# Fitting a nanobody to an Aquimarina NTF2 family protein

How does a binder grip a surface where greasy side chains, exposed backbone and charges lie side by side? Covering the nonpolar parts tends to pay, but every polar group that loses its water needs a new partner. That is the problem at this site on a nuclear transport factor 2 (NTF2) family protein from Aquimarina.

Target sequence: MKNLEKEANRFLDILVAGDVNAVRDIWHPDGTLEFPFSPKGAWSVEGRDNIVDYFEDAFKRKTPEKFESQSALLMADGEHLFMEFKGYLENNKNEKYTNDYCVLFQFKDDKLFKFREFYNTLIREKYEGQ

The starting binder, a 118-residue nanobody: QVQLVETGGGLVQPGGSLKLSCAASGSVSGIYKAGWYRQAPGKQRELVATMRRYRKPKSEDSVKGRFTISRDNAKNTVYLQMNSLKPEDTAVYYCNAKALSDGRKDYWGQGTQVTVSS

Folding the sequences together gives this model.
Amino acid sequence: MKNLEKEANRFLDILVAGDVNAVRDIWHPDGTLEFPFSPKGAWSVEGRDNIVDYFEDAFKRKTPEKFESQSALLMADGEHLFMEFKGYLENNKNEKYTNDYCVLFQFKDDKLFKFREFYNTLIREKYEGQ
Amino acid sequence: QVQLVETGGGLVQPGGSLKLSCAASGSVSGIYKAGWYRQAPGKQRELVATMRRYRKPKSEDSVKGRFTISRDNAKNTVYLQMNSLKPEDTAVYYCNAKALSDGRKDYWGQGTQVTVSS
Repeated sequence: MKNLEKEANRFLDILVAGDVNAVRDIWHPDGTLEFPFSPKGAWSVEGRDNIVDYFEDAFKRKTPEKFESQSALLMADGEHLFMEFKGYLENNKNEKYTNDYCVLFQFKDDKLFKFREFYNTLIREKYEGQ
Repeated sequence: QVQLVETGGGLVQPGGSLKLSCAASGSVSGIYKAGWYRQAPGKQRELVATMRRYRKPKSEDSVKGRFTISRDNAKNTVYLQMNSLKPEDTAVYYCNAKALSDGRKDYWGQGTQVTVSS
């Protein structure tokens, strides 16, 4: 795997663009999207087709306007990257939502294999409860 | 590479209407956001209206209710309908597109002059 931080930022740019075809192109067929600290318990989306369907639906609810990277830590195996960033999103009514994220990325076969997302759940519930 | 060409500017009386067009060509498939900006002499370029995937079009407060952005996907063209024009709307109007390629890219047209005068 070449520059993992560049590849992670490429995926974040895909999310800002809301580009479903680009999501399909970057994900490994056997990839997993994970949410271990969801308020209702850990859950995941397994496999590229399901991940593409997840993001296509998610883009209809809200999309990122930008991300601001705070830190990036490359793991010794050259396959995992930990990133901390702030996300600025808007829903389909242009209502704003800002949150803090930590993500463990794993890359395999030059594709995104794991996206393990930790977000501030109180911030998210406050905005969704409105 | 994306090329943007604005048309539809001109001279109009106060209270009149114009419709600007921005035709996109080249590698247009990656465009995810479009906008209209304007620049009056001696002033900074300012955002007028935007539209993007998955969101309602938005006009800025200075033109809300008077200007509406829209698009025709078949023609790769974005429009700005300008109604109830005022002398303070006089400016060069620029089309902007944001596209995904290798990273996020900004593209600008050359601009079209709108003059609102008696």

Nothing here has been assayed: all structures and effects on binding are model predictions. In each trial, a script edits the running best. Residues are numbered sequentially along each chain, not by an antibody scheme, and CDR1 to CDR3 are the nanobody's binding loops.

1. The first trial is p.Lys58Arg + p.Arg104Ile. In CDR2, Lys58 grazes target Asn94; in CDR3, Arg104 lies against target Val16 and Asp13, forming a salt bridge with the latter. Our model estimates that the pair boosts binding, making it the running best. Arg58 pairs with target Glu90 and hydrogen-bonds to Asn94, while Ile104 rests on Asp13. These contacts may outweigh the backbone hydrogen bonds lost at binder positions 55 and 56, but neither edit can be credited alone.

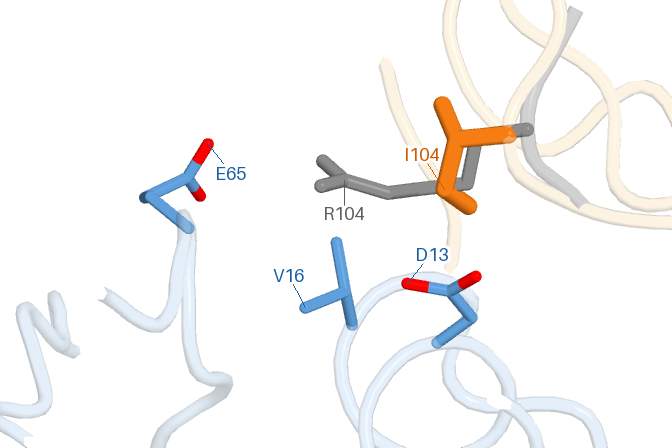
The p.Arg104Ile edit, with the old side chain gray, the new one orange, and target Asp13, Val16 and Glu65 blue. These views use one predicted model apiece and draw its polar contacts as dashes; some don't hold up in repeat predictions, and the text doesn't count them.

2. Next is p.Tyr32Gln + p.Tyr54Leu. Tyr32 in CDR1 covers target Val16 and Ala17. Tyr54 in CDR2 nestles among target Gly18, Phe59, Lys60 and Thr63, hydrogen-bonding to the Gly18 backbone. Predicted affinity: much worse. The model cannot place the binder reliably, so the loss of aromatic surface is only a plausible cause.

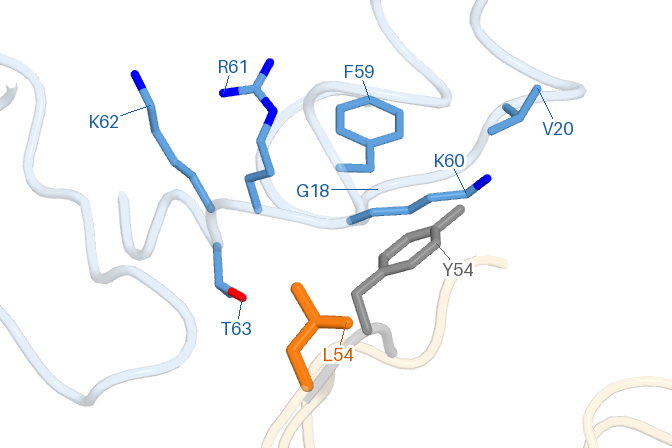
The p.Tyr54Leu edit beside target Gly18, Phe59, Lys60 and Thr63.

3. The edit p.Arg52Asn replaces a CDR2 arginine that hydrogen-bonds to the target's Val16 backbone, touches Thr63 and pairs with Glu65. Under this edit, modelled affinity drops sharply. Asn52 only brushes Glu65, and binder Arg53 loses its bond to the target's Ala17 backbone. Asparagine probably lacks the reach and charge to link helix and strand.

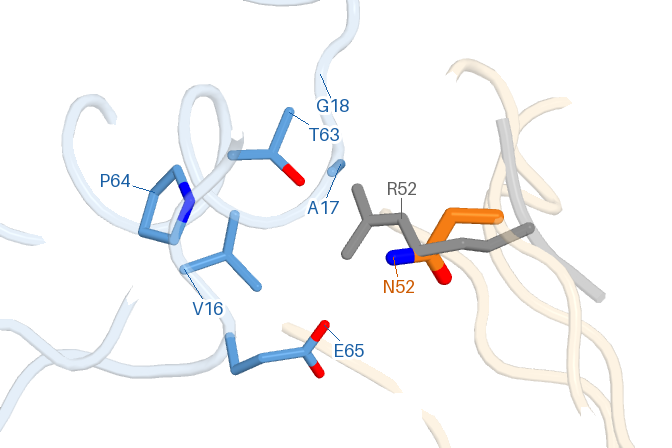
The p.Arg52Asn edit with target Val16, Thr63 and Glu65.

4. With p.Arg58Ile, the arginine contacting target Glu90 and Asn94 becomes nonpolar. In silico, this should leave affinity about the same, and the running best stands. Ile58 still leans on Asn94 without the salt bridge or hydrogen bond, suggesting that those polar links add little.

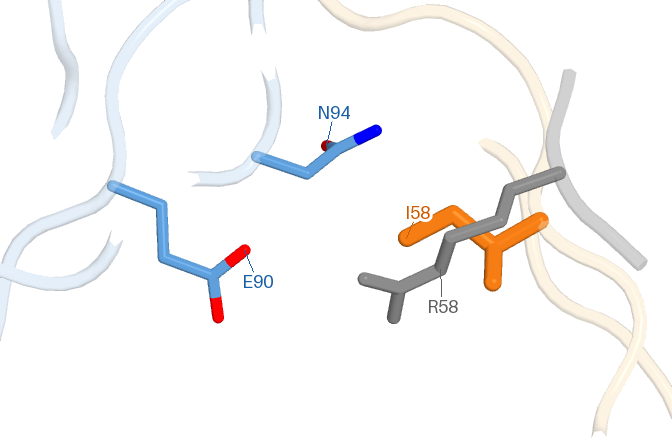
The p.Arg58Ile edit near target Glu90 and Asn94.

5. In p.Tyr32Leu + p.Tyr54Phe, the ring over target Val16 and Ala17 becomes aliphatic, and the ring bonded to target Gly18 sheds its hydroxyl. Our model estimates greatly diminished binding. No dependable bound arrangement emerges. Hydrophobicity alone seems insufficient at one or both positions.

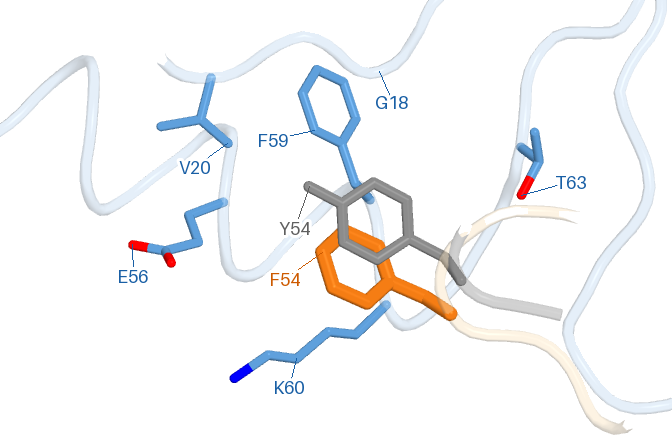
The p.Tyr54Phe edit among target Gly18, Phe59, Lys60 and Thr63.

6. The single edit p.Tyr32Asp puts an acid where tyrosine covers target Val16 and Ala17. Expected affinity: far lower. Again the complex is too uncertain to read, but now position 32 alone is responsible. A short, charged side chain is probably poor cover for this nonpolar patch.

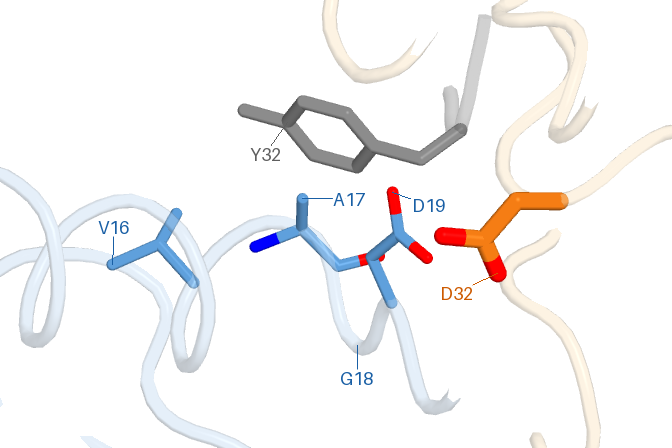
The p.Tyr32Asp edit beside target Val16, Ala17 and Asp19.

7. The edit p.Tyr54Ile swaps the ring between target Gly18, Phe59, Lys60 and Thr63 for a branched chain. With it, computed affinity falls steeply. Ile54 reaches only Phe59, and binder Arg52, Arg53 and Arg55 each give up a contact. The tyrosine may help seat the whole loop.

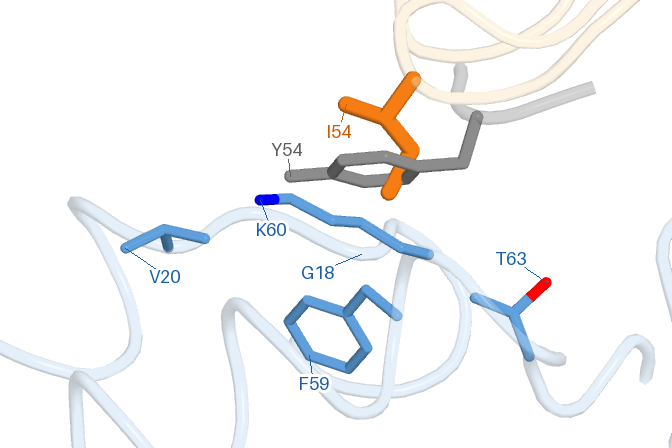
The p.Tyr54Ile edit with target Gly18, Phe59 and Thr63.

8. In CDR2, p.Arg55Thr replaces an arginine that pairs with target Glu65 and Glu90 and touches Asn92. In silico, this should lower affinity. Thr55 merely rests against Glu90, and binder Lys33 and Arg52 also lose their salt bridges to Glu65. A long cation apparently helps organize the network around these acids.

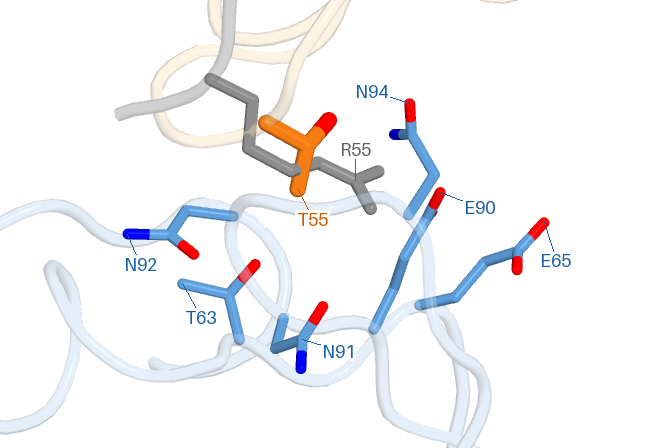
The p.Arg55Thr edit near target Glu65, Glu90 and Asn92.

9. The edit p.Arg53Tyr changes a CDR2 residue that bonds to the target's Ala17 backbone and pairs with Asp19. Our model estimates much weaker binding. Tyr53 finds no lasting partner, and binder Tyr54 loses its hold on target Gly18. The bulky ring may be unsettling its neighbour.

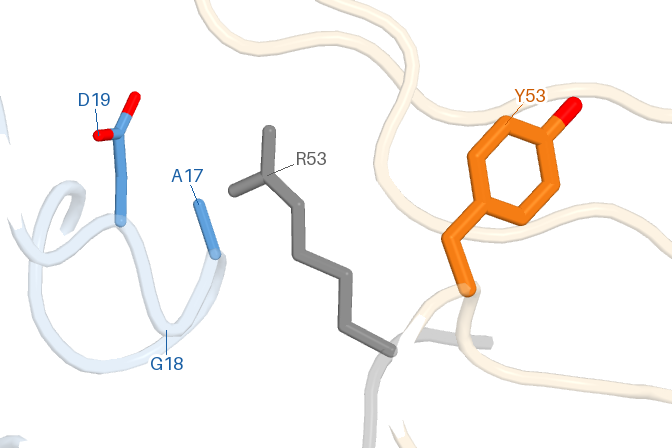
The p.Arg53Tyr edit beside target Ala17, Gly18 and Asp19.

10. With p.Arg53Ser, a small residue replaces the same partner of target Ala17 and Asp19. Predicted affinity: roughly maintained, so the running best stays. Ser53 just skims Ala17, and binder Arg55 trades its salt bridge to target Glu90 for backbone bonds. Binder Tyr54 keeps its contacts, supporting the idea that bulk caused the previous loss.

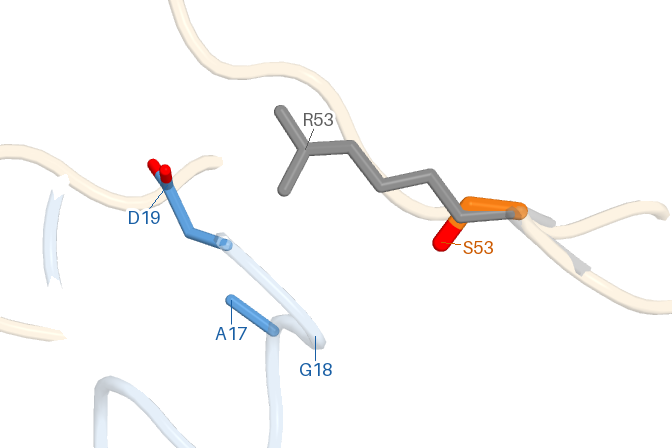
The p.Arg53Ser edit beside target Ala17, Gly18 and Asp19.

11. Now comes p.Arg52Val + p.Leu100Ile. Arg52 spans target Val16, Thr63 and Glu65, while Leu100 in CDR3 sits on target Asp13, Ile14, Ala17 and Asp19. Under these edits, modelled affinity goes far down. Ile100 keeps leucine's partners, but Val52 makes no stable contact. Position 52 is the likelier cause, although this trial does not separate them.

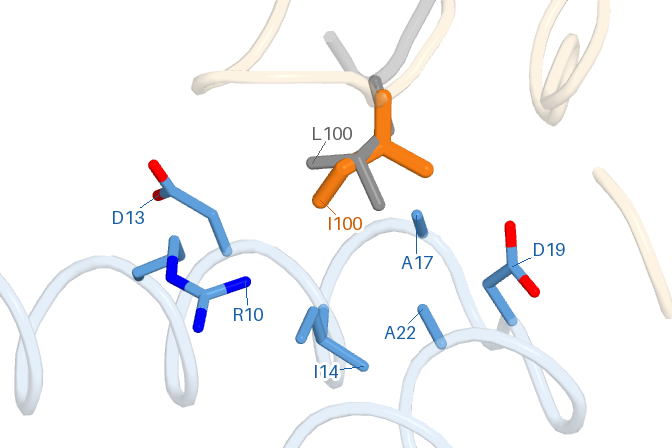
The p.Leu100Ile edit with target Asp13, Ile14, Ala17 and Asp19.

12. The pair p.Arg58Lys + p.Leu100Pro alters the arginine at target Glu90 and Asn94 and the leucine on the helix around target Ile14. In silico, affinity should fall substantially. Lys58 hardly reaches Asn94, and Pro100 retains only Ala17. Since position 58 tolerated isoleucine, suspicion falls on proline, which covers less surface and constrains the backbone.

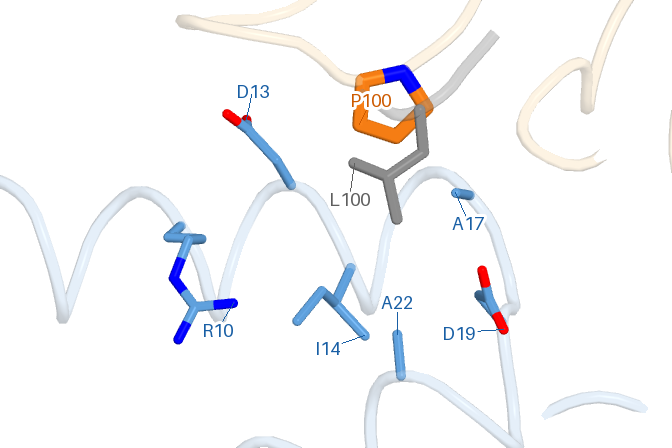
The p.Leu100Pro edit with target Asp13, Ile14, Ala17 and Asp19.

13. The edit p.Lys56Glu reverses the charge of a CDR2 residue that currently has no persistent target contact. Our model estimates stronger binding, and this becomes the running best. The Glu56 backbone hydrogen-bonds to target Asn94 and the Asn92 backbone. Binder Arg55 regains the target's Thr63 backbone and Ile104 reaches target Val16, though Arg58 releases target Glu90. Removing a positive charge near target Lys93 may let the loop settle.

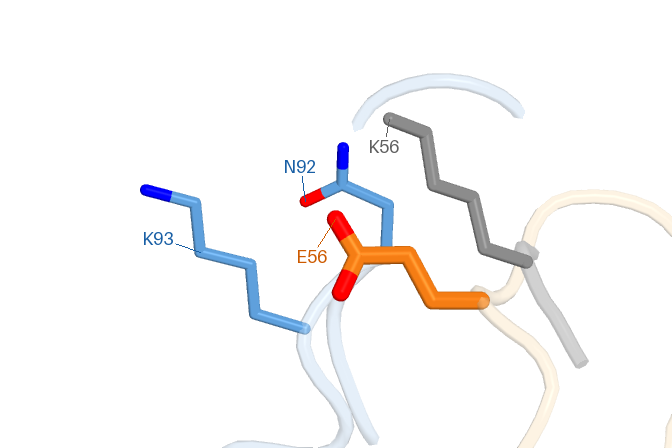
The p.Lys56Glu edit near target Asn92 and Lys93.

14. In CDR1, p.Ala34Tyr enlarges a residue with no regular contact with the target. Computed affinity: improved, and the edit is carried forward. Tyr34 makes no lasting contact either, and the only addition is binder Glu56 touching target Lys93. The contacts do not really explain the gain; the ring might brace the binder's own loops.

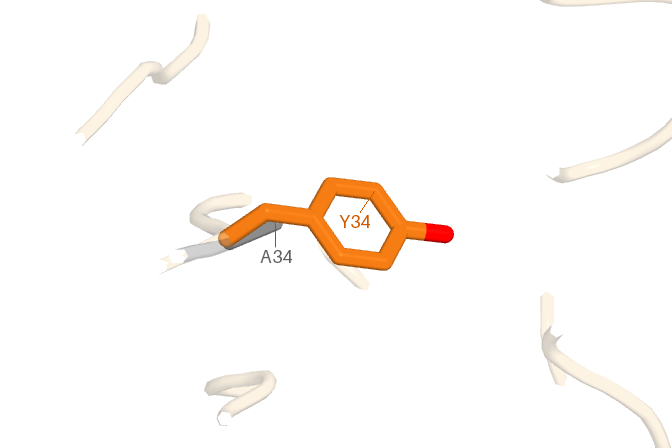
The p.Ala34Tyr edit, with no target residue close enough to draw.

15. With p.Arg52Trp, a large aromatic replaces the link between the target's Val16 backbone and Glu65. Under this edit, expected affinity drops heavily. Trp52 scarcely meets Glu65, and despite some new contacts nearby, its loop neighbours lose interactions with target Ala17 and Thr63. Size seems no substitute for arginine's charged, hydrogen-bonding tip.

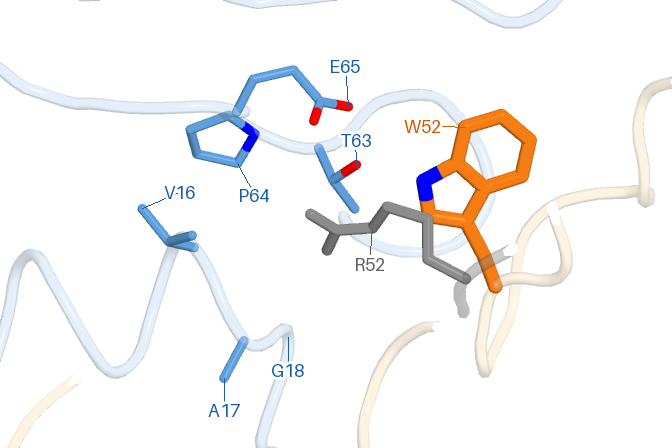
The p.Arg52Trp edit with target Val16, Thr63 and Glu65.

16. Here p.Tyr54Leu appears alone, replacing the ring that meets target Gly18, Phe59, Lys60 and Thr63. In silico, it should lower affinity greatly. Like isoleucine, Leu54 touches only Phe59. With no other contacts changing, the tyrosine's own fit and hydrogen bond are probably what is missed.

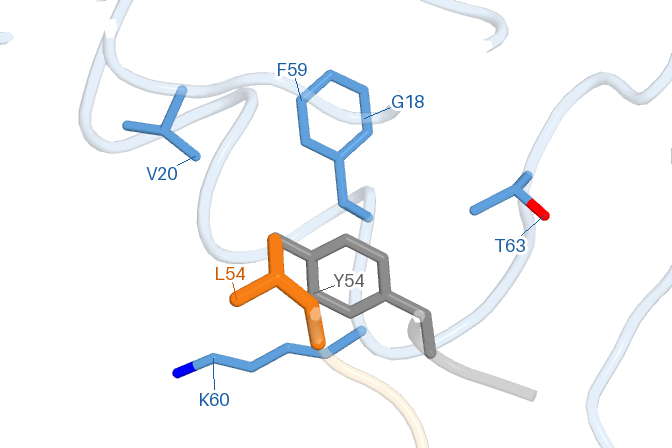
The p.Tyr54Leu edit among target Gly18, Phe59, Lys60 and Thr63.

17. The edit p.Arg58Lys restores the original residue where arginine now touches only target Asn94. Our model estimates essentially unchanged binding, and the edit is not kept. Lys58 makes the same contact, which further implicates proline in trial 12, although the background differs.

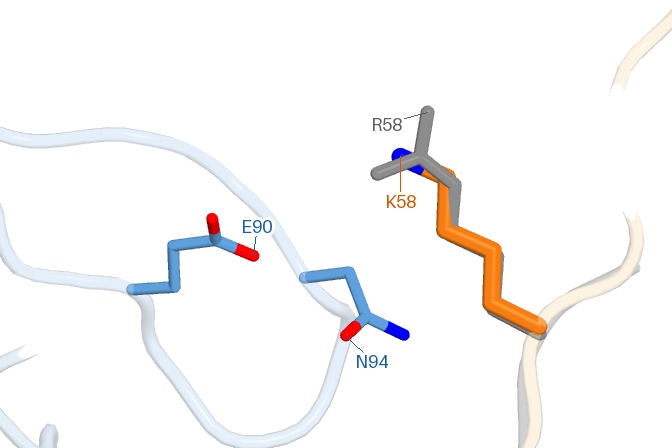
The p.Arg58Lys edit near target Glu90 and Asn94.

18. In p.Glu56Ile + p.Arg58Ser, both the glutamate alongside target Asn92, Lys93 and Asn94 and the arginine on Asn94 become neutral. Predicted affinity: about the same, leaving the running best in place. Ile56 preserves the backbone bonds and the Lys93 contact, while Ser58 only grazes Asn94. Position 56 apparently needs no negative charge.

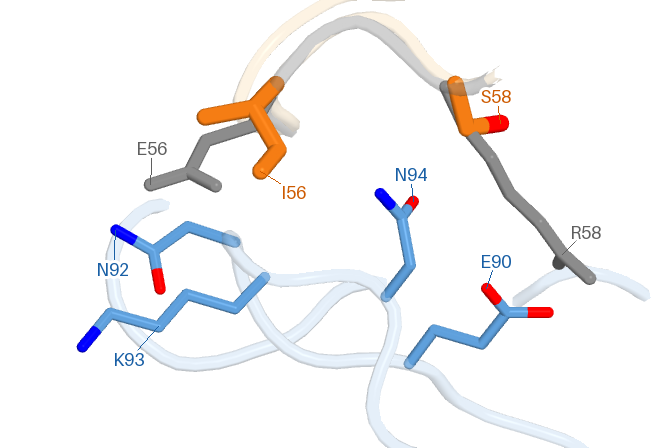
The p.Glu56Ile + p.Arg58Ser edits with target Glu90, Asn92, Lys93 and Asn94.

The overall best is the design from trial 14, carrying p.Ala34Tyr + p.Lys56Glu + p.Lys58Arg + p.Arg104Ile. It is predicted to bind far better than the start, and the model is confident in its interface.

Final sequence: QVQLVETGGGLVQPGGSLKLSCAASGSVSGIYKYGWYRQAPGKQRELVATMRRYREPRSEDSVKGRFTISRDNAKNTVYLQMNSLKPEDTAVYYCNAKALSDGIKDYWGQGTQVTVSS

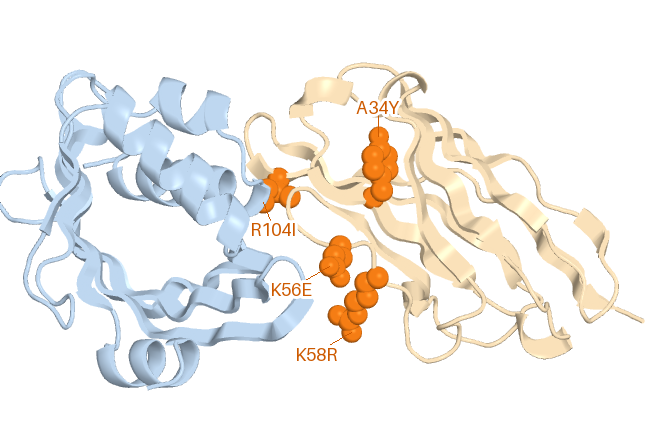
The final complex, with the target pale blue, the binder pale orange and side chains that differ from the start as orange spheres.

What does this target want? The predictions favor an interface centred on the binder's CDR2. Tyr54 supplies a ring against target Phe59, Lys60 and Thr63, plus a hydrogen bond to Gly18. Arg52 and Arg55 supply long cations that reach both target backbone and acidic side chains, with binder Lys33 joining them at target Glu65. Over the helix bearing target Val16 and Ala17, the model favors the binder's aromatic Tyr32 and probably its nonpolar Leu100, though that leucine is never edited alone.

The binder's other positions look freer. Position 53 accepts serine, and 58 accepts several chemistries. Position 56 works largely through its backbone, with glutamate favored over lysine. Tyrosine at 34 seems to help indirectly, while the separate value of Ile104 is unknown.

The predictions argue against aliphatic residues at binder position 54, an acid at 32, a bulky ring at 53, probably proline at 100, and giving up the arginine at either 52 or 55.